Student: A phenylalanine near the target's C-terminus lies against several residues of our nanobody. The target is UPF0225 protein DVK44_30620 from Actinomycetes, or possibly one domain of it: MARRTSRTARTRTSARSAPGTAALTPTPPTAPAGPCPCGRGEPYGACCGRFHTGAAAAPTPELLMRSRYSAFALLDAPYLLRTWAPATRPARLDLDPGTRWTGLEILETTGGSAFHPAGTVTFRARFREGGRDGELLERSRFERYGGAWVYVDGTFPE

The starting nanobody is: QVQLQESGGGLVQAGGSLTLSCAVSGLTSSSYIMGWFRQAPGKEREFVAAISWSGGSTYYTDSVKGRFTISRDNAKNTVFLQMNSLKPEDTAVYYCAAGSPLSFSPVGASSGYYYWGQGTQVTVSS

The two are predicted to dock like this:
């Protein structure tokens, strides 16, 4: 049986996706005054929400990484795609509403200043999936594209 | 060292079945996702299937839905691709790959997959 989709939408499976669809429901949208999913202690609208709405572009790889983490938590695939380097961007991004992101810790950054063409962010992200707690340790690479920072790819440091 | 090693490829007649395996070693500190990709002669590598870290979510490219099943056994650090009702157009080198749950894309570019196996040949004769 195909699970749909609902992708998006519509679903019926109770749920899809977002809205709905049926395993664990996705994290609901964060109100601008509520806490930002990235965990800096700022309200969402003054933190990652500024980047998600397009009011500003993330000025550093760290802030871009935080904004992409928040977008994963909020199932904002359009934001993720538009902040992905074109050479590495997937044609389609299906986010798993069954993954609940539960914490982000930035461990290290390199490059990424105003005169650097590239930078990295090493971070730990915690999540819950299938009733189990998981942990991602990753170094992500970022570069400039058209004056803005975009995500390229990453590695698992060990 | 991280190693991904595929096995189970071979020659099979159309309509037949094969099971591919991918053993993962050296990746103990991150909860990774797994994917299968394939590359036919003269074509670009394409996504086939992916599975989440817990195994609770799976994704397939349209041409294999209903015929292929991805699964994983985390106690053995092994991922499998069961391929049924094989067709000549399934002929390709099949690669397993391990990637980030944060950058997961079931149909997209390979940039979210950071480690790759060497590939195993699957040939489906008519």

Tutor: That residue is the target's Phe156. All structures and binding effects here are computed, not measured. Numbering is sequential along each chain, with no antibody scheme. Every substitution is in the nanobody, and each mutant is compared with the baseline, the best design so far.

Student: What does glycine 26 to glutamate do in CDR1?

Tutor: Gly26 has no lasting target contact. Predicted binding is far weaker, and no reliable pose emerges. The loop may need glycine's backbone freedom.

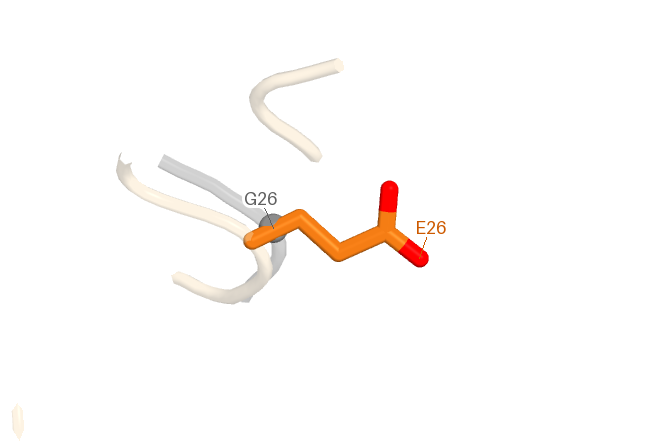
Glycine 26 to glutamate, laid onto the baseline pose, with the old side chain gray, the new orange, and no target residue (blue in close-ups) near enough to draw. These views use one predicted model apiece and draw its polar contacts as dashes; only those that persist from model to model count as bonds in the text.

Student: And tyrosine 114 to histidine, in CDR3?

Tutor: Tyr114 hydrogen-bonds to the target's Glu138 and Tyr151 and rests against Glu138, Gly154, Thr155 and Phe156. Predicted affinity falls sharply, and the pose is uncertain. Histidine is probably too short to span these partners.

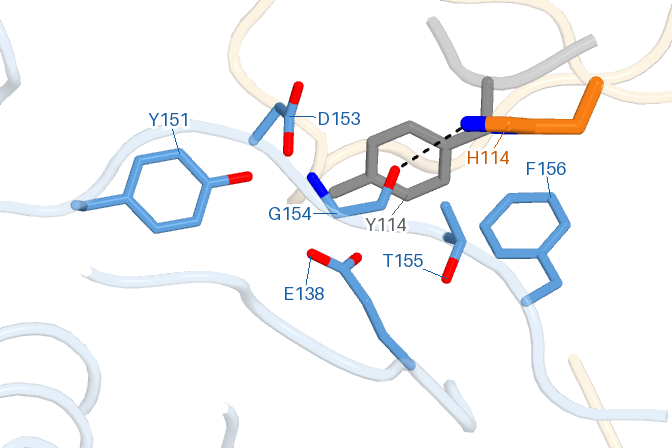
Tyrosine 114 to histidine, with target Glu138, Tyr151 and Phe156.

Student: What about phenylalanine 104 to methionine?

Tutor: This CDR3 residue only grazes the target's Leu93 and Asp94. Predicted binding is about unchanged. Methionine makes no persistent contact, and the nanobody's Tyr59 and Pro106 lose touch with Asp94, apparently at little cost.

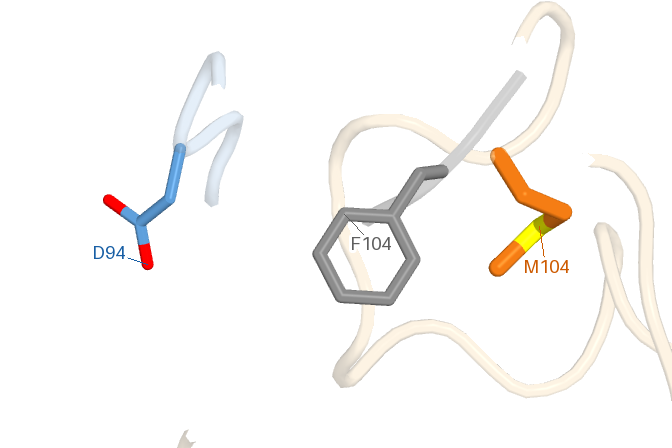
Phenylalanine 104 to methionine, beside target Asp94.

Student: Suppose we pair valine 107 to histidine with serine 110 to glutamate.

Tutor: Both are in CDR3, where Val107 lies against the target's Arg92 and Ser110 has no regular partner. The mutant is predicted to bind more tightly and becomes the baseline. His107 also lies against Arg92, Glu110 finds no partner, and the nanobody's Ser52 loses its hydrogen bond to target Glu129. These contacts don't explain the gain, and this mutant cannot separate the two substitutions.

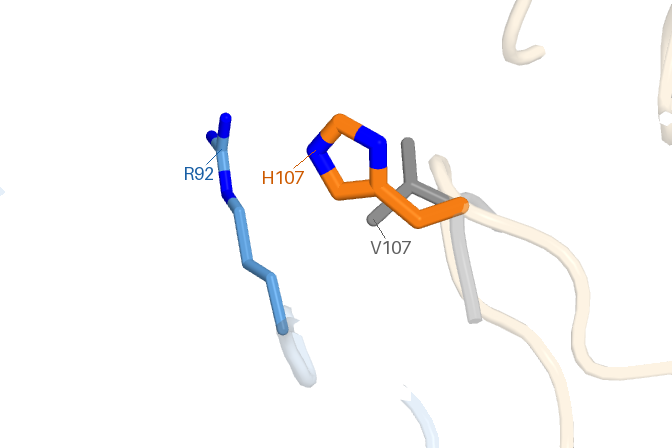
Valine 107 to histidine, beside target Arg92.

Student: How does glycine 56 to serine fare in CDR2?

Tutor: Gly56 makes no sustained target contact. Predicted affinity rises, so we keep the serine. It hydrogen-bonds to the target's Glu129, as Ser52 does again, while Tyr59 replaces Ser57 in bonding to target Asp96. Some contacts elsewhere go, but another hydroxyl beside Glu129's carboxylate plausibly explains the gain.

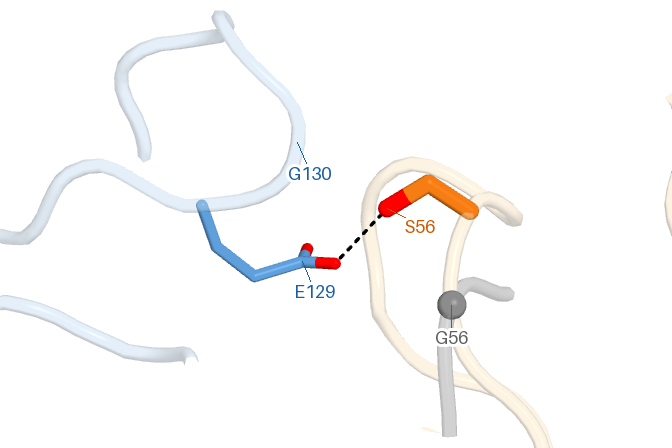
Glycine 56 to serine, with target Glu129 and Gly130.

Student: What if serine 30 to phenylalanine comes with serine 105 to tyrosine?

Tutor: Ser30, in CDR1, hydrogen-bonds to the backbone of target Leu137 and touches Leu137 and Phe156. Ser105, in CDR3, just brushes target Asp94. The pair scores below the baseline. Phe30 retains only the packing against Leu137, and Tyr105 still hardly reaches Asp94. Either ring could be responsible.

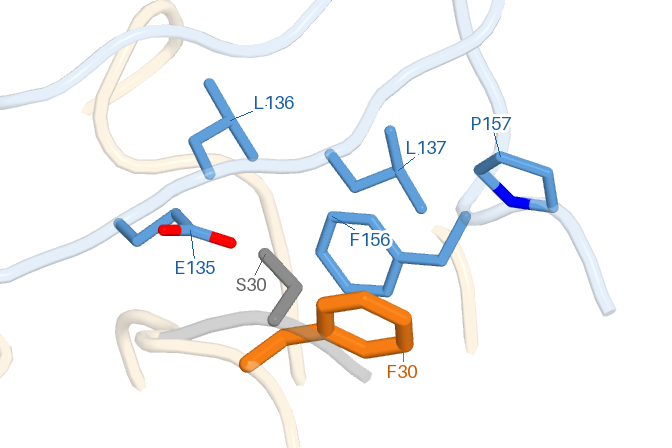
Serine 30 to phenylalanine, with target Glu135, Leu137 and Phe156.

Student: And glycine 99 to tyrosine, at the start of CDR3?

Tutor: Gly99 makes only glancing contact with the target's Phe156. Predicted binding is much weaker. Tyrosine touches Phe156 no better, the pose shifts, and the nanobody's Trp53 and His107 lose hydrogen bonds to target Glu129 and Arg92. The ring may not fit at the loop's base.

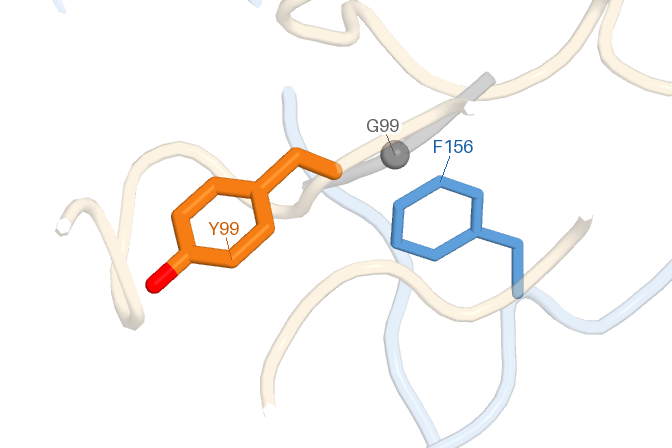
Glycine 99 to tyrosine, near target Phe156.

Student: What happens with serine 30 to glycine?

Tutor: Ser30 still has its backbone bond to target Leu137 and its packing against Leu137 and Phe156. The mutant is predicted to bind more weakly. Glycine gives up those contacts and only skims target Glu135. Lost packing and a floppier loop could both contribute.

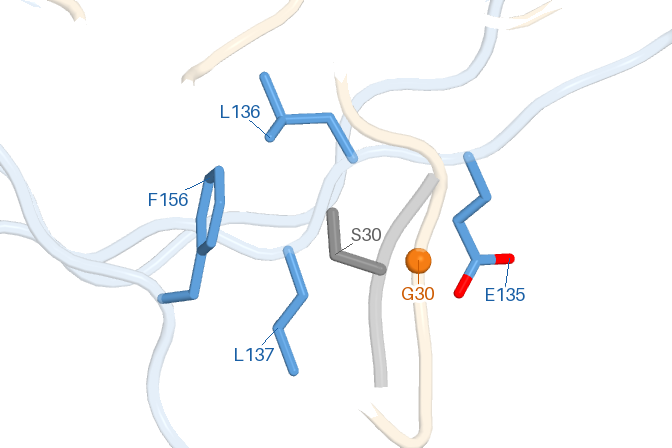
Serine 30 to glycine, with target Glu135, Leu137 and Phe156.

Student: What about going back, histidine 107 to valine?

Tutor: In this baseline, His107 hydrogen-bonds to the target's Arg92 and Asp94 and leans on Arg92. Predicted affinity falls. Valine holds no steady contact, suggesting that this charged patch prefers a polar partner. Since Glu110 stays, this comparison isolates a benefit from histidine.

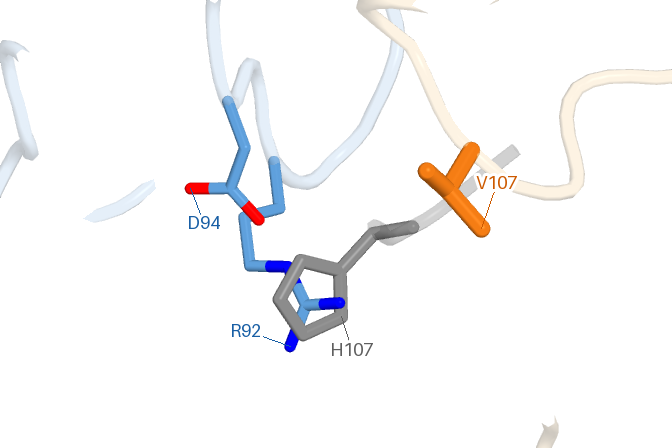
Histidine 107 to valine, with target Arg92 and Asp94.

Student: How about glycine 99 to leucine?

Tutor: Gly99, again, scarcely meets the target's Phe156. The mutant scores far below the baseline. Leucine remains marginal to Phe156, while the nanobody's Ser100, Ser103 and Ser105 actually gain contacts. That doesn't explain the loss, but with the tyrosine result, it suggests the loop needs glycine's small size or flexibility.

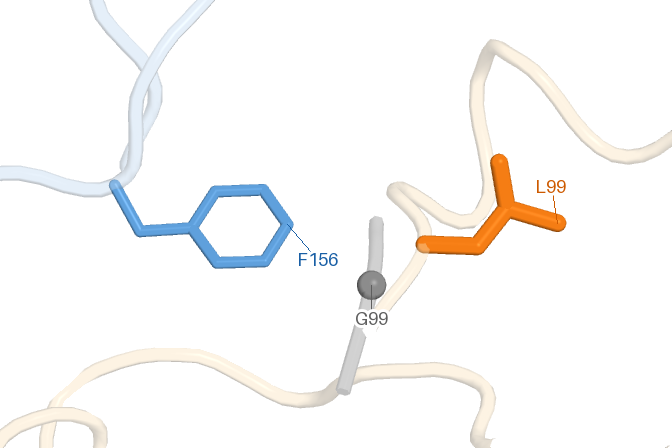
Glycine 99 to leucine, near target Phe156.

Student: Take serine 30 to tryptophan together with tyrosine 114 to asparagine.

Tutor: Ser30 contacts the target's Leu137 and Phe156, while Tyr114 bonds to Glu138 and covers Gly154 through Phe156. Predicted affinity drops steeply. Trp30 lies along target Glu135, Leu136 and Leu137, and Asn114 has only a hydrogen bond to the backbone of Gly154. Losing the tyrosine ring is a likely cause, though tryptophan may share the blame.

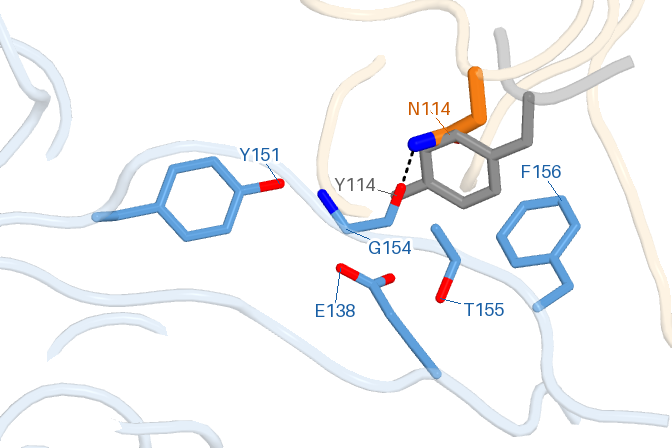
Tyrosine 114 to asparagine, with target Glu138, Gly154 and Phe156.

Student: And serine 30 to proline?

Tutor: That removes the hydroxyl from the residue bonding to target Leu137's backbone and touching Phe156. Predicted binding is stronger, and proline joins the baseline. Pro30 nestles against target Glu135 and Leu137, and the nanobody's Ser29 now meets Phe156. The hydrogen bond thus seems dispensable. A compact, rigid residue may hold CDR1 in a useful shape, which would fit the result with flexible glycine.

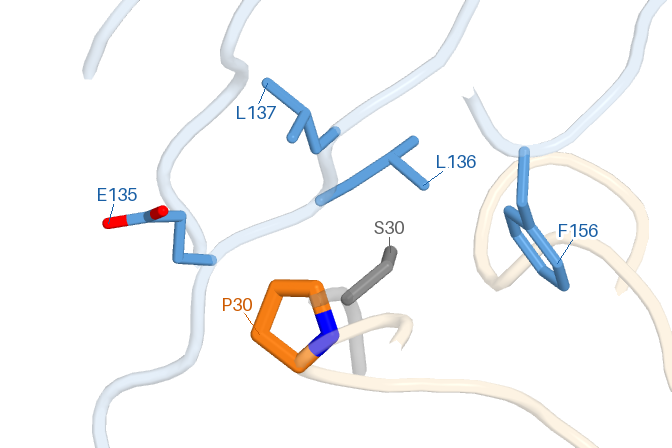
Serine 30 to proline, with target Glu135, Leu137 and Phe156.

Student: Nearby, what does tyrosine 32 to isoleucine do?

Tutor: Tyr32 rests against the target's Phe156. This mutant is predicted to bind far more weakly. Isoleucine still reaches Phe156, but the nanobody's Leu27 no longer does, and Pro30 loses target Glu135. The flat ring may support the surrounding CDR1 contacts.

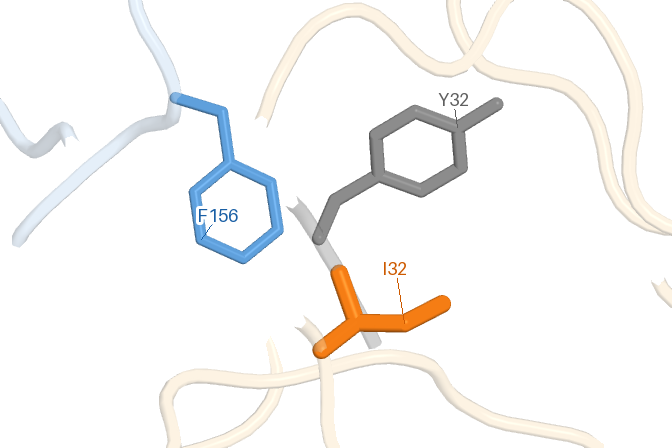
Tyrosine 32 to isoleucine, beside target Phe156.

Student: What about serine 100 to arginine, in CDR3?

Tutor: Ser100 hydrogen-bonds to the target's Glu138. Predicted affinity falls a long way. Arginine forms a salt bridge with Glu138 and a hydrogen bond to target Tyr151, but the nanobody's Leu102 loses target Phe123, and Tyr59 and Phe104 stop packing against Asp96. Accommodating the long side chain probably costs more than the charge pairing returns.

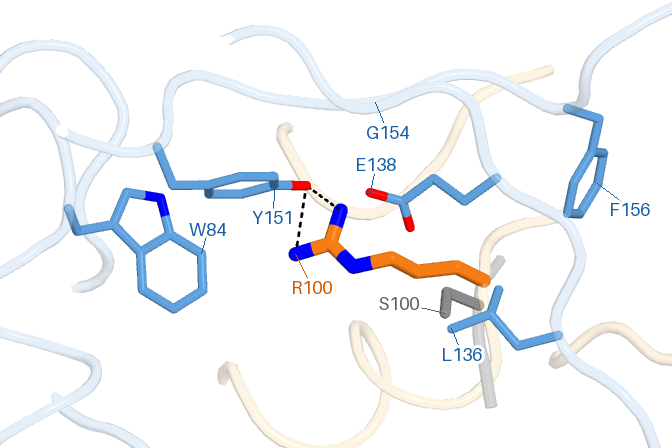
Serine 100 to arginine, with target Leu136, Glu138 and Tyr151.

Student: And serine 100 to methionine?

Tutor: The starting point is the same serine bond to target Glu138. Predicted binding is much weaker, with no dependable pose to inspect. Methionine is long, like arginine, and cannot replace the hydroxyl, so a small polar residue seems to fit best.

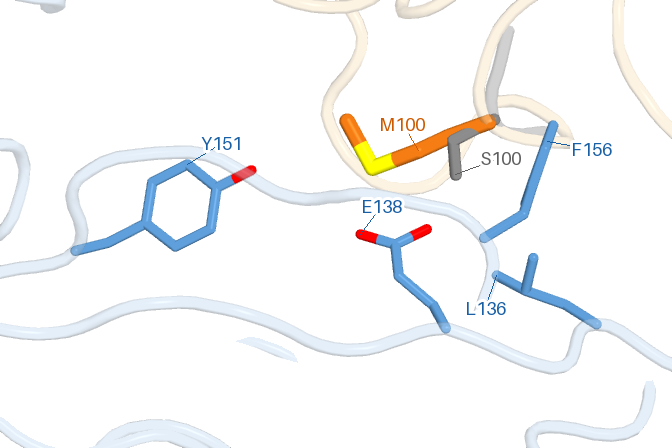
Serine 100 to methionine, laid onto the baseline pose, with target Leu136, Glu138 and Tyr151.

Student: What if tyrosine 32 to threonine accompanies serine 100 to arginine?

Tutor: The original residues meet the target's Phe156 and Glu138, respectively. The combination scores well below the baseline, and its pose is unresolved. Arginine alone already carries a large predicted penalty, so threonine's share is unknown.

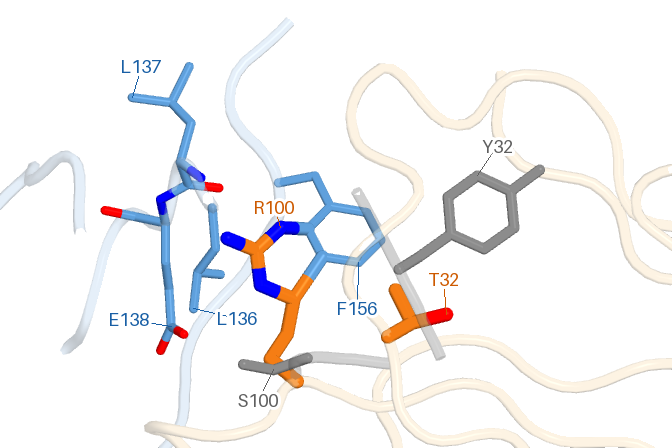
Serine 100 to arginine and tyrosine 32 to threonine, with target Leu136, Glu138 and Phe156.

Student: How does tyrosine 114 to valine fare?

Tutor: Tyr114 bonds to target Glu138 and lies across Gly154, Thr155 and Phe156. With valine, predicted affinity is far lower. It keeps Thr155 and Phe156 but loses Glu138 and Gly154. Like histidine and asparagine, it presumably lacks tyrosine's combination of a broad ring and a far-reaching hydroxyl.

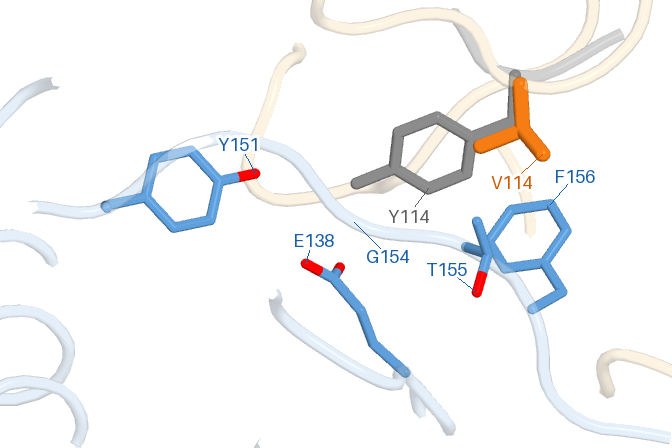
Tyrosine 114 to valine, with target Glu138, Thr155 and Phe156.

Student: And histidine 107 to glutamate?

Tutor: His107 bonds to the target's Arg92 and Asp94. Predicted binding holds roughly level, so histidine stays. Glutamate lies against Arg92, Leu93 and Asp94 and hydrogen-bonds to Asp94's backbone, perhaps offsetting repulsion from that residue's like charge. Both polar residues seem to suit this patch better than valine.

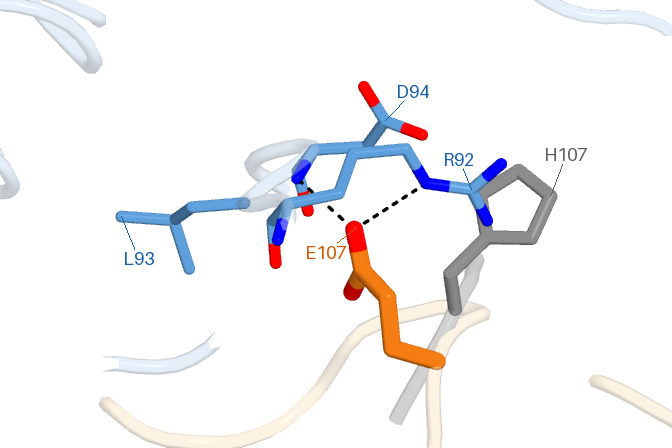
Histidine 107 to glutamate, with target Arg92, Leu93 and Asp94.

Student: Which design comes out best overall?

Tutor: The one carrying serine 30 to proline, glycine 56 to serine, valine 107 to histidine and serine 110 to glutamate. Its predicted binding is far stronger than the starting nanobody's, and its interface is modelled with confidence: QVQLQESGGGLVQAGGSLTLSCAVSGLTSPSYIMGWFRQAPGKEREFVAAISWSGSSTYYTDSVKGRFTISRDNAKNTVFLQMNSLKPEDTAVYYCAAGSPLSFSPHGAESGYYYWGQGTQVTVSS

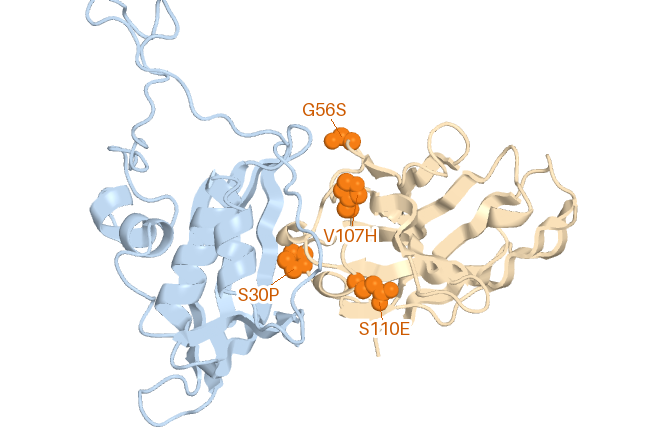
The final complex, with the target pale blue, the nanobody pale orange and the substituted side chains as orange spheres.

Student: So what does this target want from a binder?

Tutor: Around the target's Phe156 and Glu138, the predictions favor the nanobody's Tyr32 and Tyr114, with a small hydroxyl-bearing residue at 100. They favor serines at 52, 54 and 56 around target Glu129, compact proline at 30 against Glu135 and Leu137, and a hydrogen-bonding residue at 107 beside Arg92 and Asp94.

The nanobody's Trp53 and Pro101 cover target Phe127, and Leu102 meets Phe72, Trp101, Phe123 and Leu136. These look like hydrophobic anchors, though no mutant tests them. Position 104 tolerates methionine, and Glu110 has no established benefit of its own.

The predictions argue against replacing the glycines at 26 and 99, shrinking either key tyrosine, putting glycine at 30, or lengthening the side chain at 100, even to gain a salt bridge.